A tryptophan sits amid leucines, a proline and a methionine on the surface of a bacterial DUF4143 domain-containing protein, forming an oily patch with an arginine and a lysine at its edges. That patch is the target of a 63-residue minibinder. Every structure and binding outcome here is a computational prediction, and none comes from an experiment.

Target sequence: MTAMETLFHLLPSRVGNPLSVSGMARDLQVSPVSVKNWLDLFERFYLTFSIAPWTAKVARAIVKERKVYLFDLPRIKDNGARFENMVALELWRAVTSWNDLGWGEFGLHFIKNKEKQEVDFLLSRDHEPFLLVEAKLAEREPSAPLKKFQQALHVPALQLVEDGDSYRLLSNGDQKIMVSPAWLWLAGLP

Starting binder: MIEKLKKLAKKATPKQKKKYNEAIKLFKKYPNADGMIIEPPGGMYQVIFSDEKEGKPKIINVY

Modelled complex:
């Protein structure tokens, strides 16, 4: 099995976390340039897609580790990671559609601060955040990071759950967080 | 909520305006309801609550 094939087979186990190119290169005993080129090839052939962390300065996002997601969900064995990837894919499809229609410059990101607090997804238009999304297998109290980032950004926030059948609208100070079954909310996307 | 929706409707295409007006009718019908608007892009989400029982959530996409 080639190092490139080995990289491809390792990706499902890494879904949900930023991918370390240097770490993968060390594990595969190849150059980081090779790993980067193979990841780019996978993306160009629509085997994977990736998202960068949100930063106010676009140039800083270029040098930061990205999260790599798969189009082929059954390859992901962890239920939480597979659900996060399904949400990522549906959001990616929507963003791609909005960009193709010329409705603006839309982006899909994750957001993480120095304290390692993280929200799974942030959507932007013309480099301005407009939606925070976290994905959970089951309904629970919105996470502390979701509340904190919503307070800082002043945008709508959403918790999508795999198991559930009704919306709820919860307060976060003077803002609201919607908890929704994923299938119900995602059905409204293009 | 209604005032924000009217503002959005003024900027909208005729098709989008129809969708904003649909949302406005719902909030007039259910004055105790609460909701959320996601902007941009053109998707709108609202959740309807009432003192007797929450109605089924309505999702109005404005694309």
């Amino acid at each position: 099995m080639t190092a490139m094939e080995t990289l491809f087979h390792l990706l499902p186990s890494r879904v949900g976390n930023p991918l370390s190119v240097s770490g993968m290169a060390r594990d595969l005993q190849v150059s980081p340039v090779s790993v980067k080129n193979w990841l780019d090839l996978f993306e160009r052939f629509y085997l994977t897609f990736s998202i960068a962390p949100w930063t106010a300065k676009v140039a800083r996002a270029i040098v930061k580790e990205r999260k790599v997601y798969l189009f082929d969900l059954p390859r992901i064995k962890d239920n939480g990671a597979r659900f996060e990837n399904m949400v990522a894919l549906e959001l990616w499809r929507a963003v791609t559609s909005w960009n193709d229609l010329g409705w603006g410059e839309f982006g899909l990101h994750f957001i993480k601060n120095k304290e390692k607090q993280e929200v799974d997804f942030l959507l932007s238009r013309d480099h301005e955040p407009f939606l925070l999304v976290e994905a959970k297998l089951a309904e629970r109290e919105p996470s502390a990071p979701l509340k904190k980032f919503q307070q800082a950004l002043h945008v709508p926030a959403l918790q999508l759950v795999e198991d559930g059948d009704s919306y709820r609208l919860l307060s976060n100070g003077d803002q609201k967080i919607m908890v929704s079954p994923a299938w119900l909310w995602l059905a409204g996307l293009p | 909520m209604i005032e924000k929706l009217k503002k959005l409707a003024k900027k909208a295409t005729p098709k989008q305006k129809k969708k904003y007006n649909e949302a406005i009718k719902l909030f007039k019908k259910y004055p105790n309801a609460d909701g959320m608007i996601i902007e941009p892009p053109g998707g709108m989400y609202q959740v309807i609550f009432s003192d007797e029982k929450e109605g089924k959530p309505k999702i109005i996409n404005v694309y």

The binder presents three strands. On the first, Asp34 forms a salt bridge with the target's Lys176, Met36 lies against Pro156 and Leu169, and Ile38 reaches that tryptophan, Trp185. Each trial edits the parent, meaning the best design so far.

Trial 1 puts proline in place of Gly42 and valine in place of Lys56, two binder loop residues without steady target contacts. The pair improves predicted affinity. Pro42 now rests on the target's Trp103 while Val56 finds no lasting partner, and the binder gives up a contact from Ile38 and a hydrogen bond from Asn61. Proline may help by stiffening the loop, though this trial cannot divide the credit. Both edits carry forward.

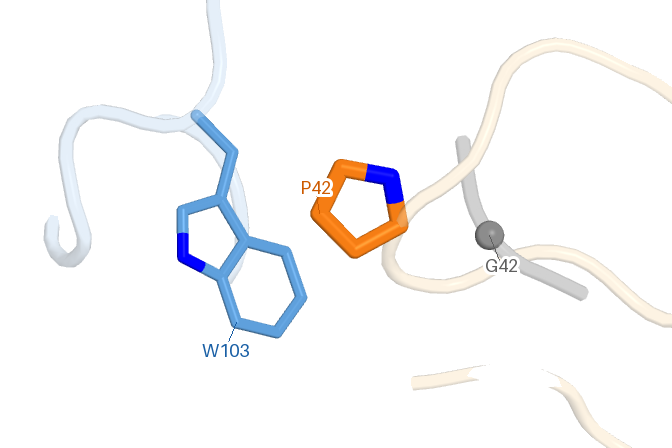
Proline in place of Gly42 beside the target's Trp103, with the old residue gray, the new one orange and the target blue. In every panel, a dashed line is a polar contact in that particular model; some don't hold up in repeat predictions, and the text doesn't count them.

Trial 2 tries valine in place of Tyr45 and phenylalanine in place of Val47, on the second strand. In this parent, neither old residue consistently touches the target. Modelled binding holds. The new side chains make no steady contact either, which may be why the exchange is tolerated. The parent stays.

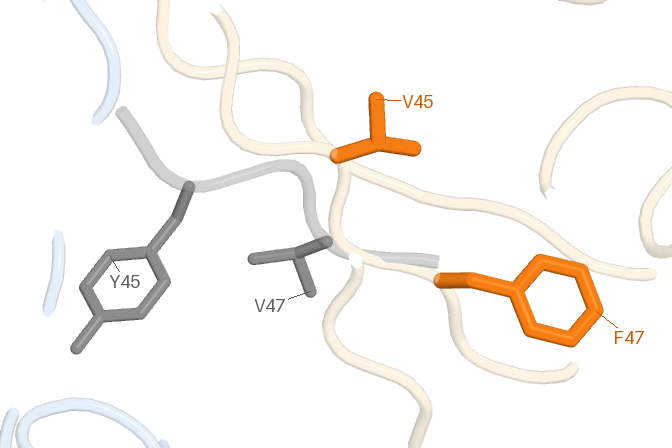
Valine in place of Tyr45 and phenylalanine in place of Val47, with the old binder laid onto the new pose.

Trial 3 puts lysine in place of the same uncontacted Tyr45. The predicted effect on binding, judged against the parent, is a large reduction. No reliable bound pose emerges. Since valine was tolerated, the trouble may be a charge at this position rather than loss of the ring.

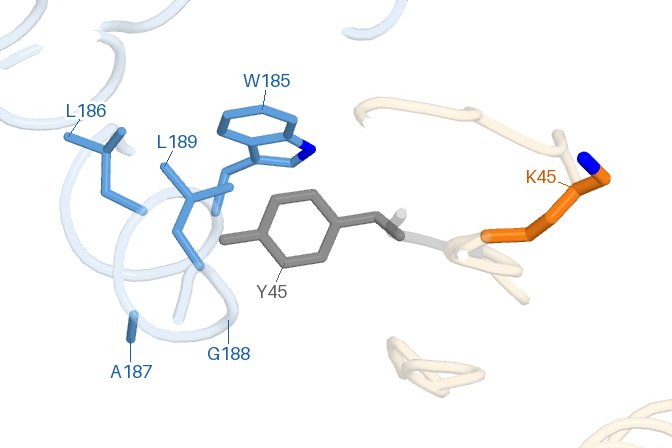
Lysine in place of Tyr45, overlaid on the parent's pose near the target's Trp185, Gly188 and Leu189.

Trial 4 puts valine in place of both Ile38 and Phe49. The isoleucine nestles against the target's Leu131, Pro156 and Trp185, while the phenylalanine grazes Tyr167. Computed binding is far down against the parent, with no dependable pose. Both edits remove hydrophobic bulk, so either could leave a gap at the interface or within the binder.

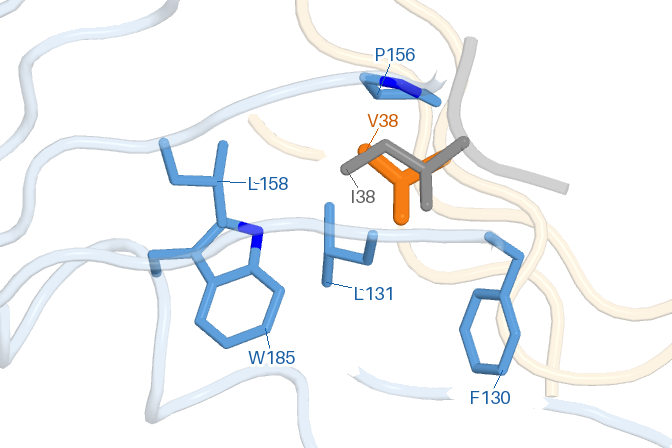
Valine in place of Ile38, among the target's Phe130, Leu131, Pro156, Leu158 and Trp185.

Trial 5 tests glutamate in place of Asp34, which touches the target's Leu169 and pairs with Lys176. This edit weakens predicted affinity. Glu34 keeps the salt bridge and the leucine contact, but farther along, the binder's Pro41 trades a backbone hydrogen bond to Arg125 for contacts with Trp103 and Phe106. The longer side chain may nudge the strand out of position.

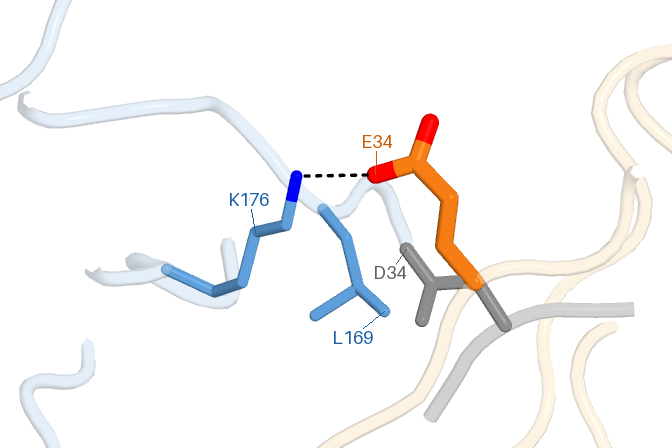
Glutamate in place of Asp34, beside the target's Leu169 and Lys176.

Trial 6 puts leucine in place of Tyr20, on the binder's second helix and without a steady target contact. Modelled binding improves greatly. Leu20 has no such contact either, but the pose shifts. The binder's Met36 gains the target's Ile177, Pro40 gains Leu189 and Pro41 gains Trp98, while contacts to Leu131, Phe130 and Arg125 are lost. The benefit is presumably indirect, perhaps through how the helix supports the strands. This becomes the parent.

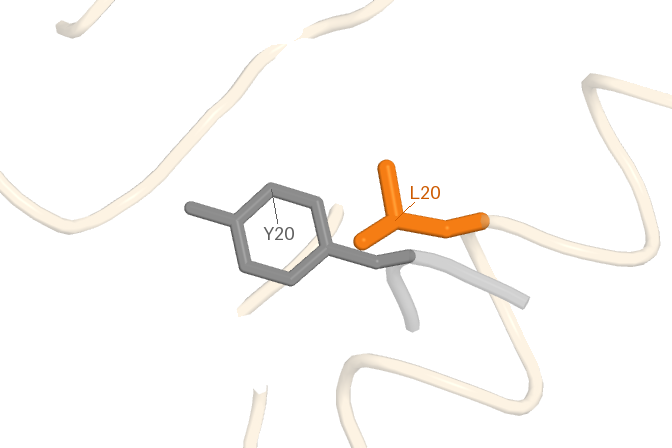
Leucine in place of Tyr20, with no target residue near enough to draw.

Trial 7 combines glutamine in place of Asp34 with glutamate in place of Pro41. The aspartate still pairs with the target's Lys176, and the proline sits among Trp98, Trp103, Phe106 and Pro190. The expected effect on binding is a steep reduction, and the binder finds no convincing pose. A carboxylate would suit that aromatic cluster poorly, although the two edits are not tested separately.

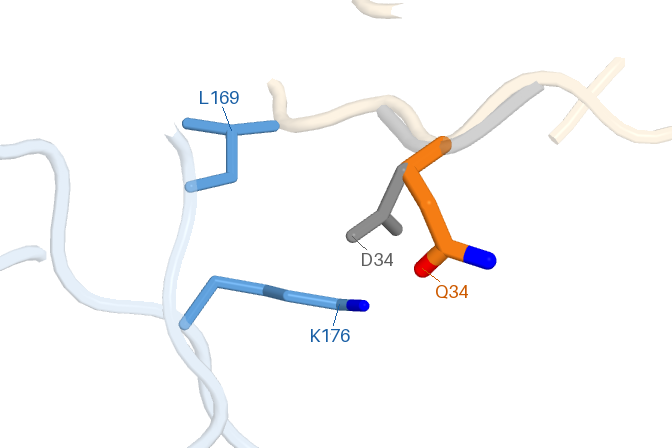
Glutamine in place of Asp34, overlaid on the parent's pose by the target's Leu169 and Lys176.

Trial 8 puts leucine in place of Met36 and isoleucine in place of Met44. The first methionine touches the target's Pro156, Leu169, Lys176, Ile177 and Met178, and the second touches Trp103 and Pro190. Predicted binding is sharply down, leaving no trustworthy pose. Methionine is unbranched and flexible, and a branched substitute may fit badly at either spot despite being oily too.

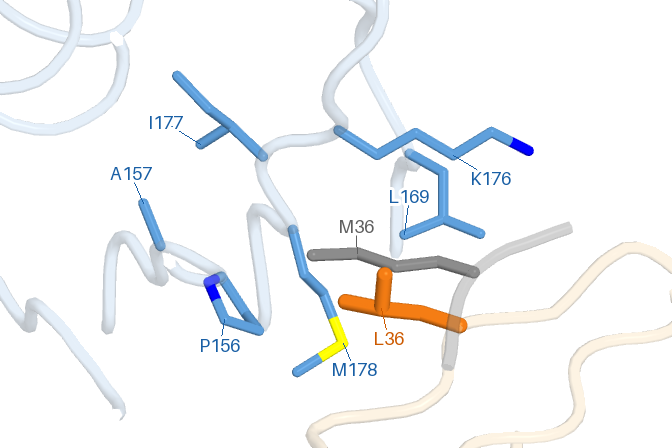
Leucine in place of Met36, with target residues including Pro156, Leu169, Lys176 and Met178.

Trial 9 brings asparagine in place of Gly55, a loop residue with no steady partner, and lysine in place of Asn61, which brushes the target's Gly188. Together they improve computed affinity. Lys61 settles against Gly188, while Asn55 makes no lasting contact. Lysine's longer reach is a plausible reason, though a change in the loop could contribute. Both edits are kept.

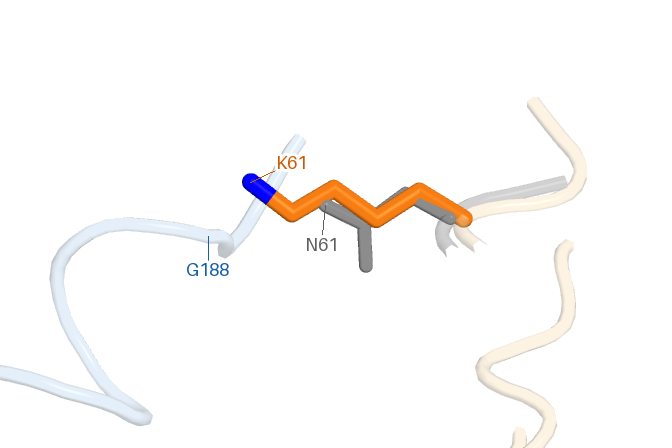
Lysine in place of Asn61, next to the target's Gly188.

Trial 10 puts methionine in place of Gly35, which skims the target's Leu169 and Lys176, and tryptophan in place of Gln46, which lies against Trp185 and hydrogen-bonds to it. Modelled binding worsens greatly. Met35 adds no real contact. Trp46 touches Trp185 and Gly188 but lacks the hydrogen bond, and the binder's Pro40 loses Leu189. The missing bond or the added bulk at either position could be responsible.

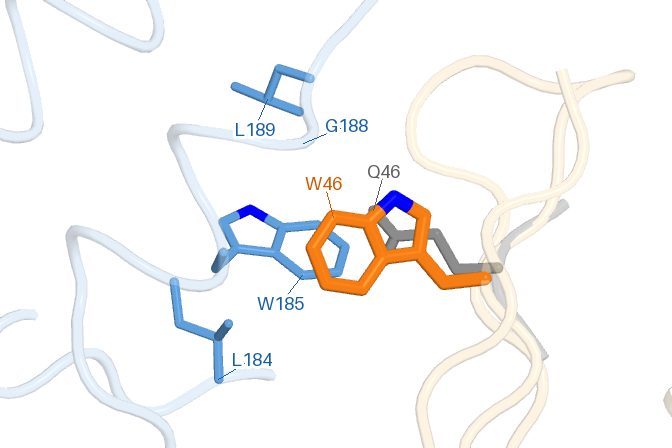
Tryptophan in place of Gln46, near the target's Leu184, Trp185, Gly188 and Leu189.

Trial 11 tries aspartate in place of Glu39, a first-strand residue that only just reaches the target's Phe130. The predicted effect on binding is a large reduction, with no settled pose. So slight a contact does not explain this. One possibility is that aspartate, generally a poor strand former, disturbs the backbone.

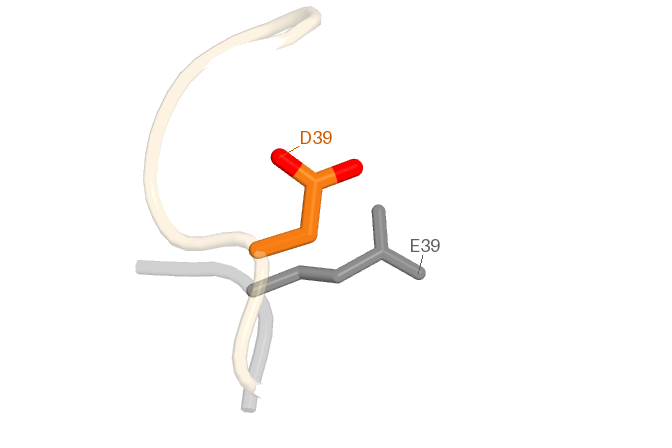
Aspartate in place of Glu39, with no target residue close enough to show.

Trial 12 puts glycine in place of Pro42, which now leans on the target's Arg125 and Phe130. Computed binding is far down against the parent, and no reliable pose remains. This single edit shows that the proline matters in this design, probably by providing both a packing surface and a rigid turn.

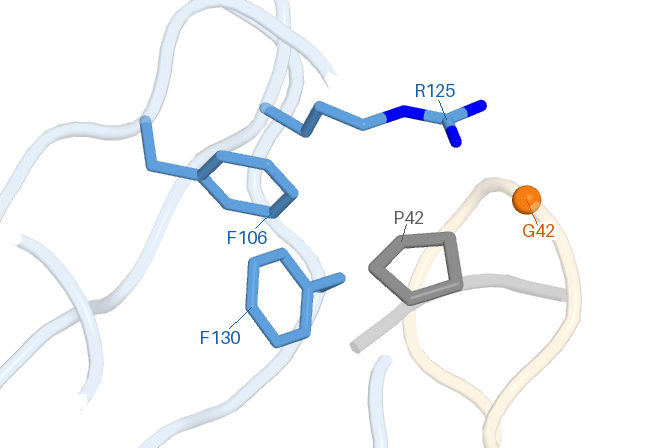
Glycine in place of Pro42, overlaid on the parent's pose near the target's Phe106, Arg125 and Phe130.

Trial 13 reverses two charges, with arginine in place of Glu39 and glutamate in place of Lys58. Glu39 grazes the target's Phe130, and Lys58 makes a backbone hydrogen bond to Tyr167. The pair weakens predicted affinity. Both contacts survive, but the binder's Ile38 trades Leu158 for Leu131, and Pro40 trades Trp185 and Leu189 for Trp98. That rearrangement may be the cost, though the contacts single out neither edit.

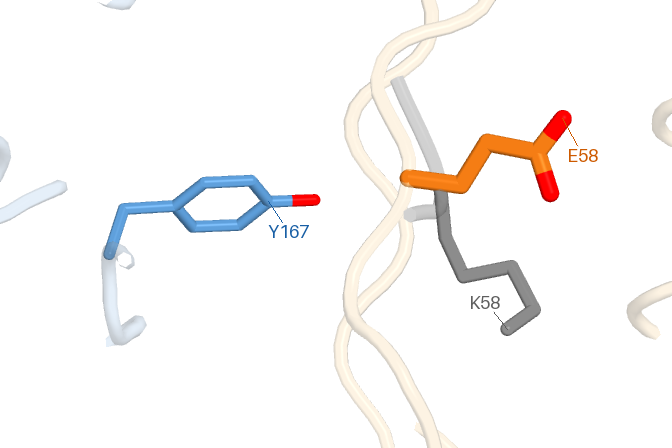
Glutamate in place of Lys58, beside the target's Tyr167.

Trial 14 puts leucine in place of Pro40, which rests on the target's Trp185 and Leu189, and lysine in place of Pro57, which has no steady contact. Modelled binding improves greatly. Leu40 packs against Trp98 and Pro190, and both it and the binder's Glu39 make backbone hydrogen bonds to Arg125. Ile38 regains Leu131, Asp34 and Met36 shed some contacts, and Lys57 stays free. Removing prolines may let the strands adopt better geometry, and either edit could contribute. Both carry forward.

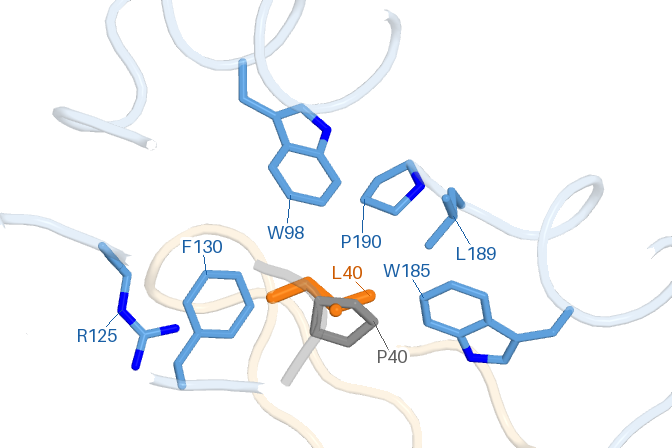
Leucine in place of Pro40, with target residues including Trp98, Arg125, Trp185 and Pro190.

Trial 15 tests phenylalanine in place of Glu39, now bonded to the target's Arg125, and tyrosine in place of Lys61, which lies on Gly188. The expected effect on binding is roughly neutral. Phe39 loses Arg125 and only brushes Phe130, while Tyr61 keeps Gly188. Contacts gained and lost elsewhere may cancel out. The parent is unchanged.

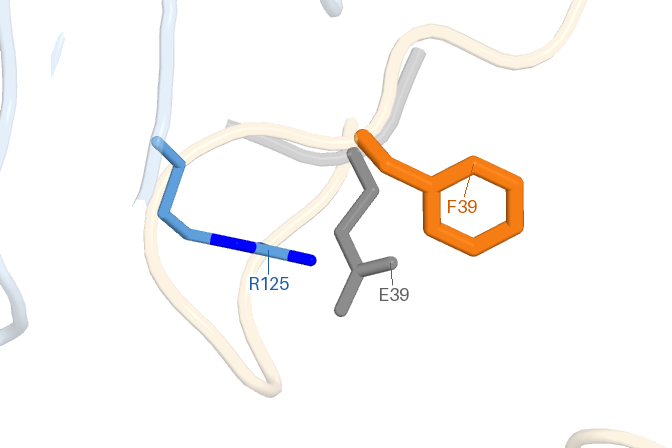
Phenylalanine in place of Glu39, near the target's Arg125.

Trial 16 puts alanine in place of Asp34, the partner of the target's Lys176, and histidine in place of Lys61, over Gly188. Predicted binding is about flat, so the parent stays. His61 keeps the Gly188 contact, while Ala34 only skims Leu169 and Lys176. The salt bridge appears dispensable here, unless histidine is making up for it.

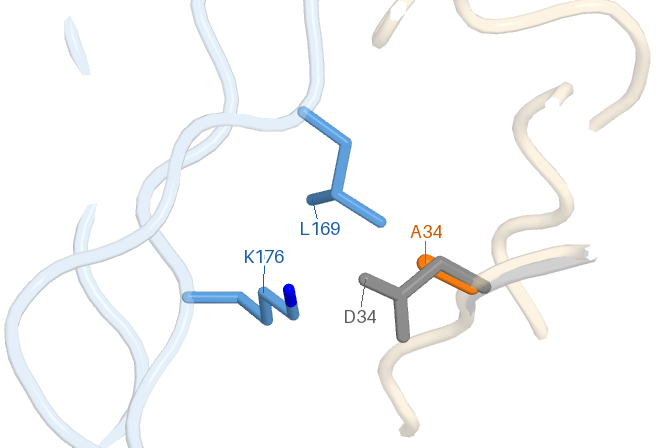
Alanine in place of Asp34, beside the target's Leu169 and Lys176.

Trial 17 brings tryptophan in place of Lys53, which grazes the target's Arg168, and tyrosine in place of Val56. By now that valine shares a backbone hydrogen bond with Tyr167 and also touches Arg168, Leu169 and Met178. The pair leaves computed affinity about as is. Neither new ring holds a target contact, but the binder's Glu39 gains a salt bridge to Arg125 and Met36 regains Met178. Gains on the first strand may offset losses around the loop. Neither edit is kept.

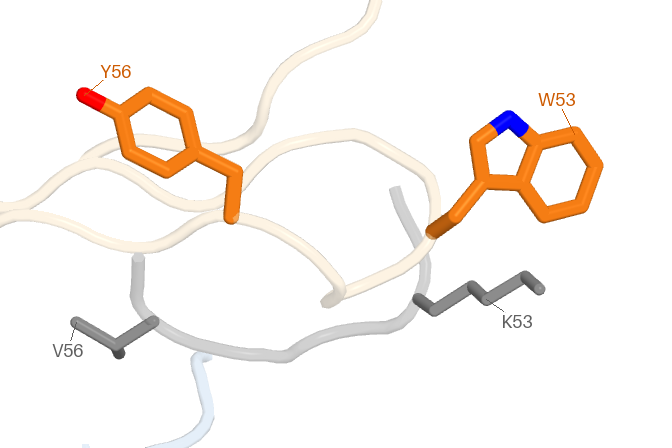
Tyrosine in place of Val56 and tryptophan in place of Lys53, with the old binder laid onto the new pose.

Trial 18 puts glycine in place of Pro42, which touches the target's Arg125, and aspartate in place of Ser50, which touches Leu169. Modelled binding worsens severely, with no credible pose. Glycine alone was similarly costly in trial 12, so the aspartate's share is unknown, though a charge beside leucine is unlikely to help.

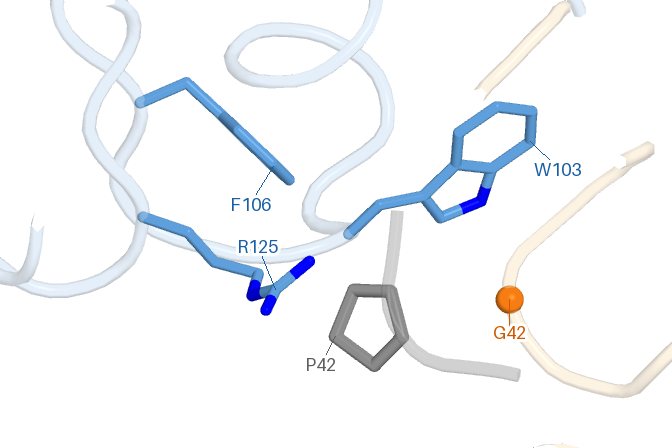
Glycine in place of Pro42, overlaid on the parent's pose near the target's Trp103, Phe106 and Arg125.

The best design overall comes from trial 14 and is predicted to bind far better than the start, with a confidently modelled interface. It carries Leu20, Leu40, Pro42, Asn55, Val56, Lys57 and Lys61.

Final binder: MIEKLKKLAKKATPKQKKKLNEAIKLFKKYPNADGMIIELPPGMYQVIFSDEKENVKKIIKVY

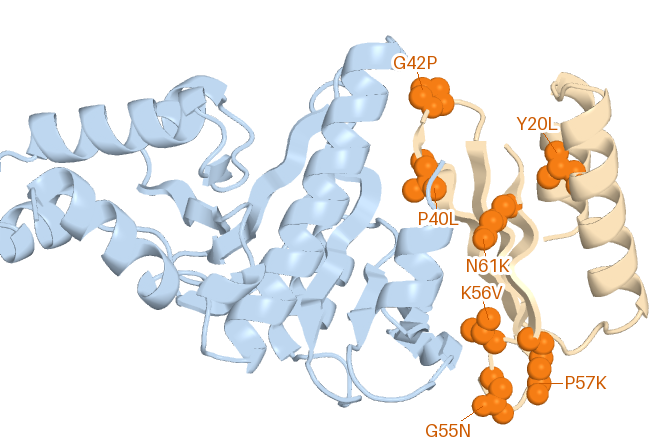
The final complex, with the target pale blue, the binder pale orange and side chains that differ from the start as orange spheres.

For this target, the predictions favor a largely hydrophobic first strand ending in a firm turn. The binder's Met36 and Ile38 cover the target's Pro156, Leu169 and Leu131, while its Leu40, Pro41 and Met44 fill the cluster of Trp98, Trp103, Phe106 and Pro190. Backbone hydrogen bonds from binder positions 39 and 40 hold the target's Arg125. Farther across, the binder's Gln46 hydrogen-bonds to Trp185, and its Glu54 and Val56 pair backbones with the target strand running from Tyr167 to Leu169. Single edits give clear support to proline at 42 and to leucine at 20, away from the interface.

The predictions allow some freedom at binder position 61, and accept aspartate or alanine at 34. They disfavor glutamate at 34, aspartate at 39, glycine at 42 and lysine at 45. Paired edits also warn, less conclusively, against shrinking Ile38, branching the two interface methionines, charging position 41 or crowding positions 35 and 46.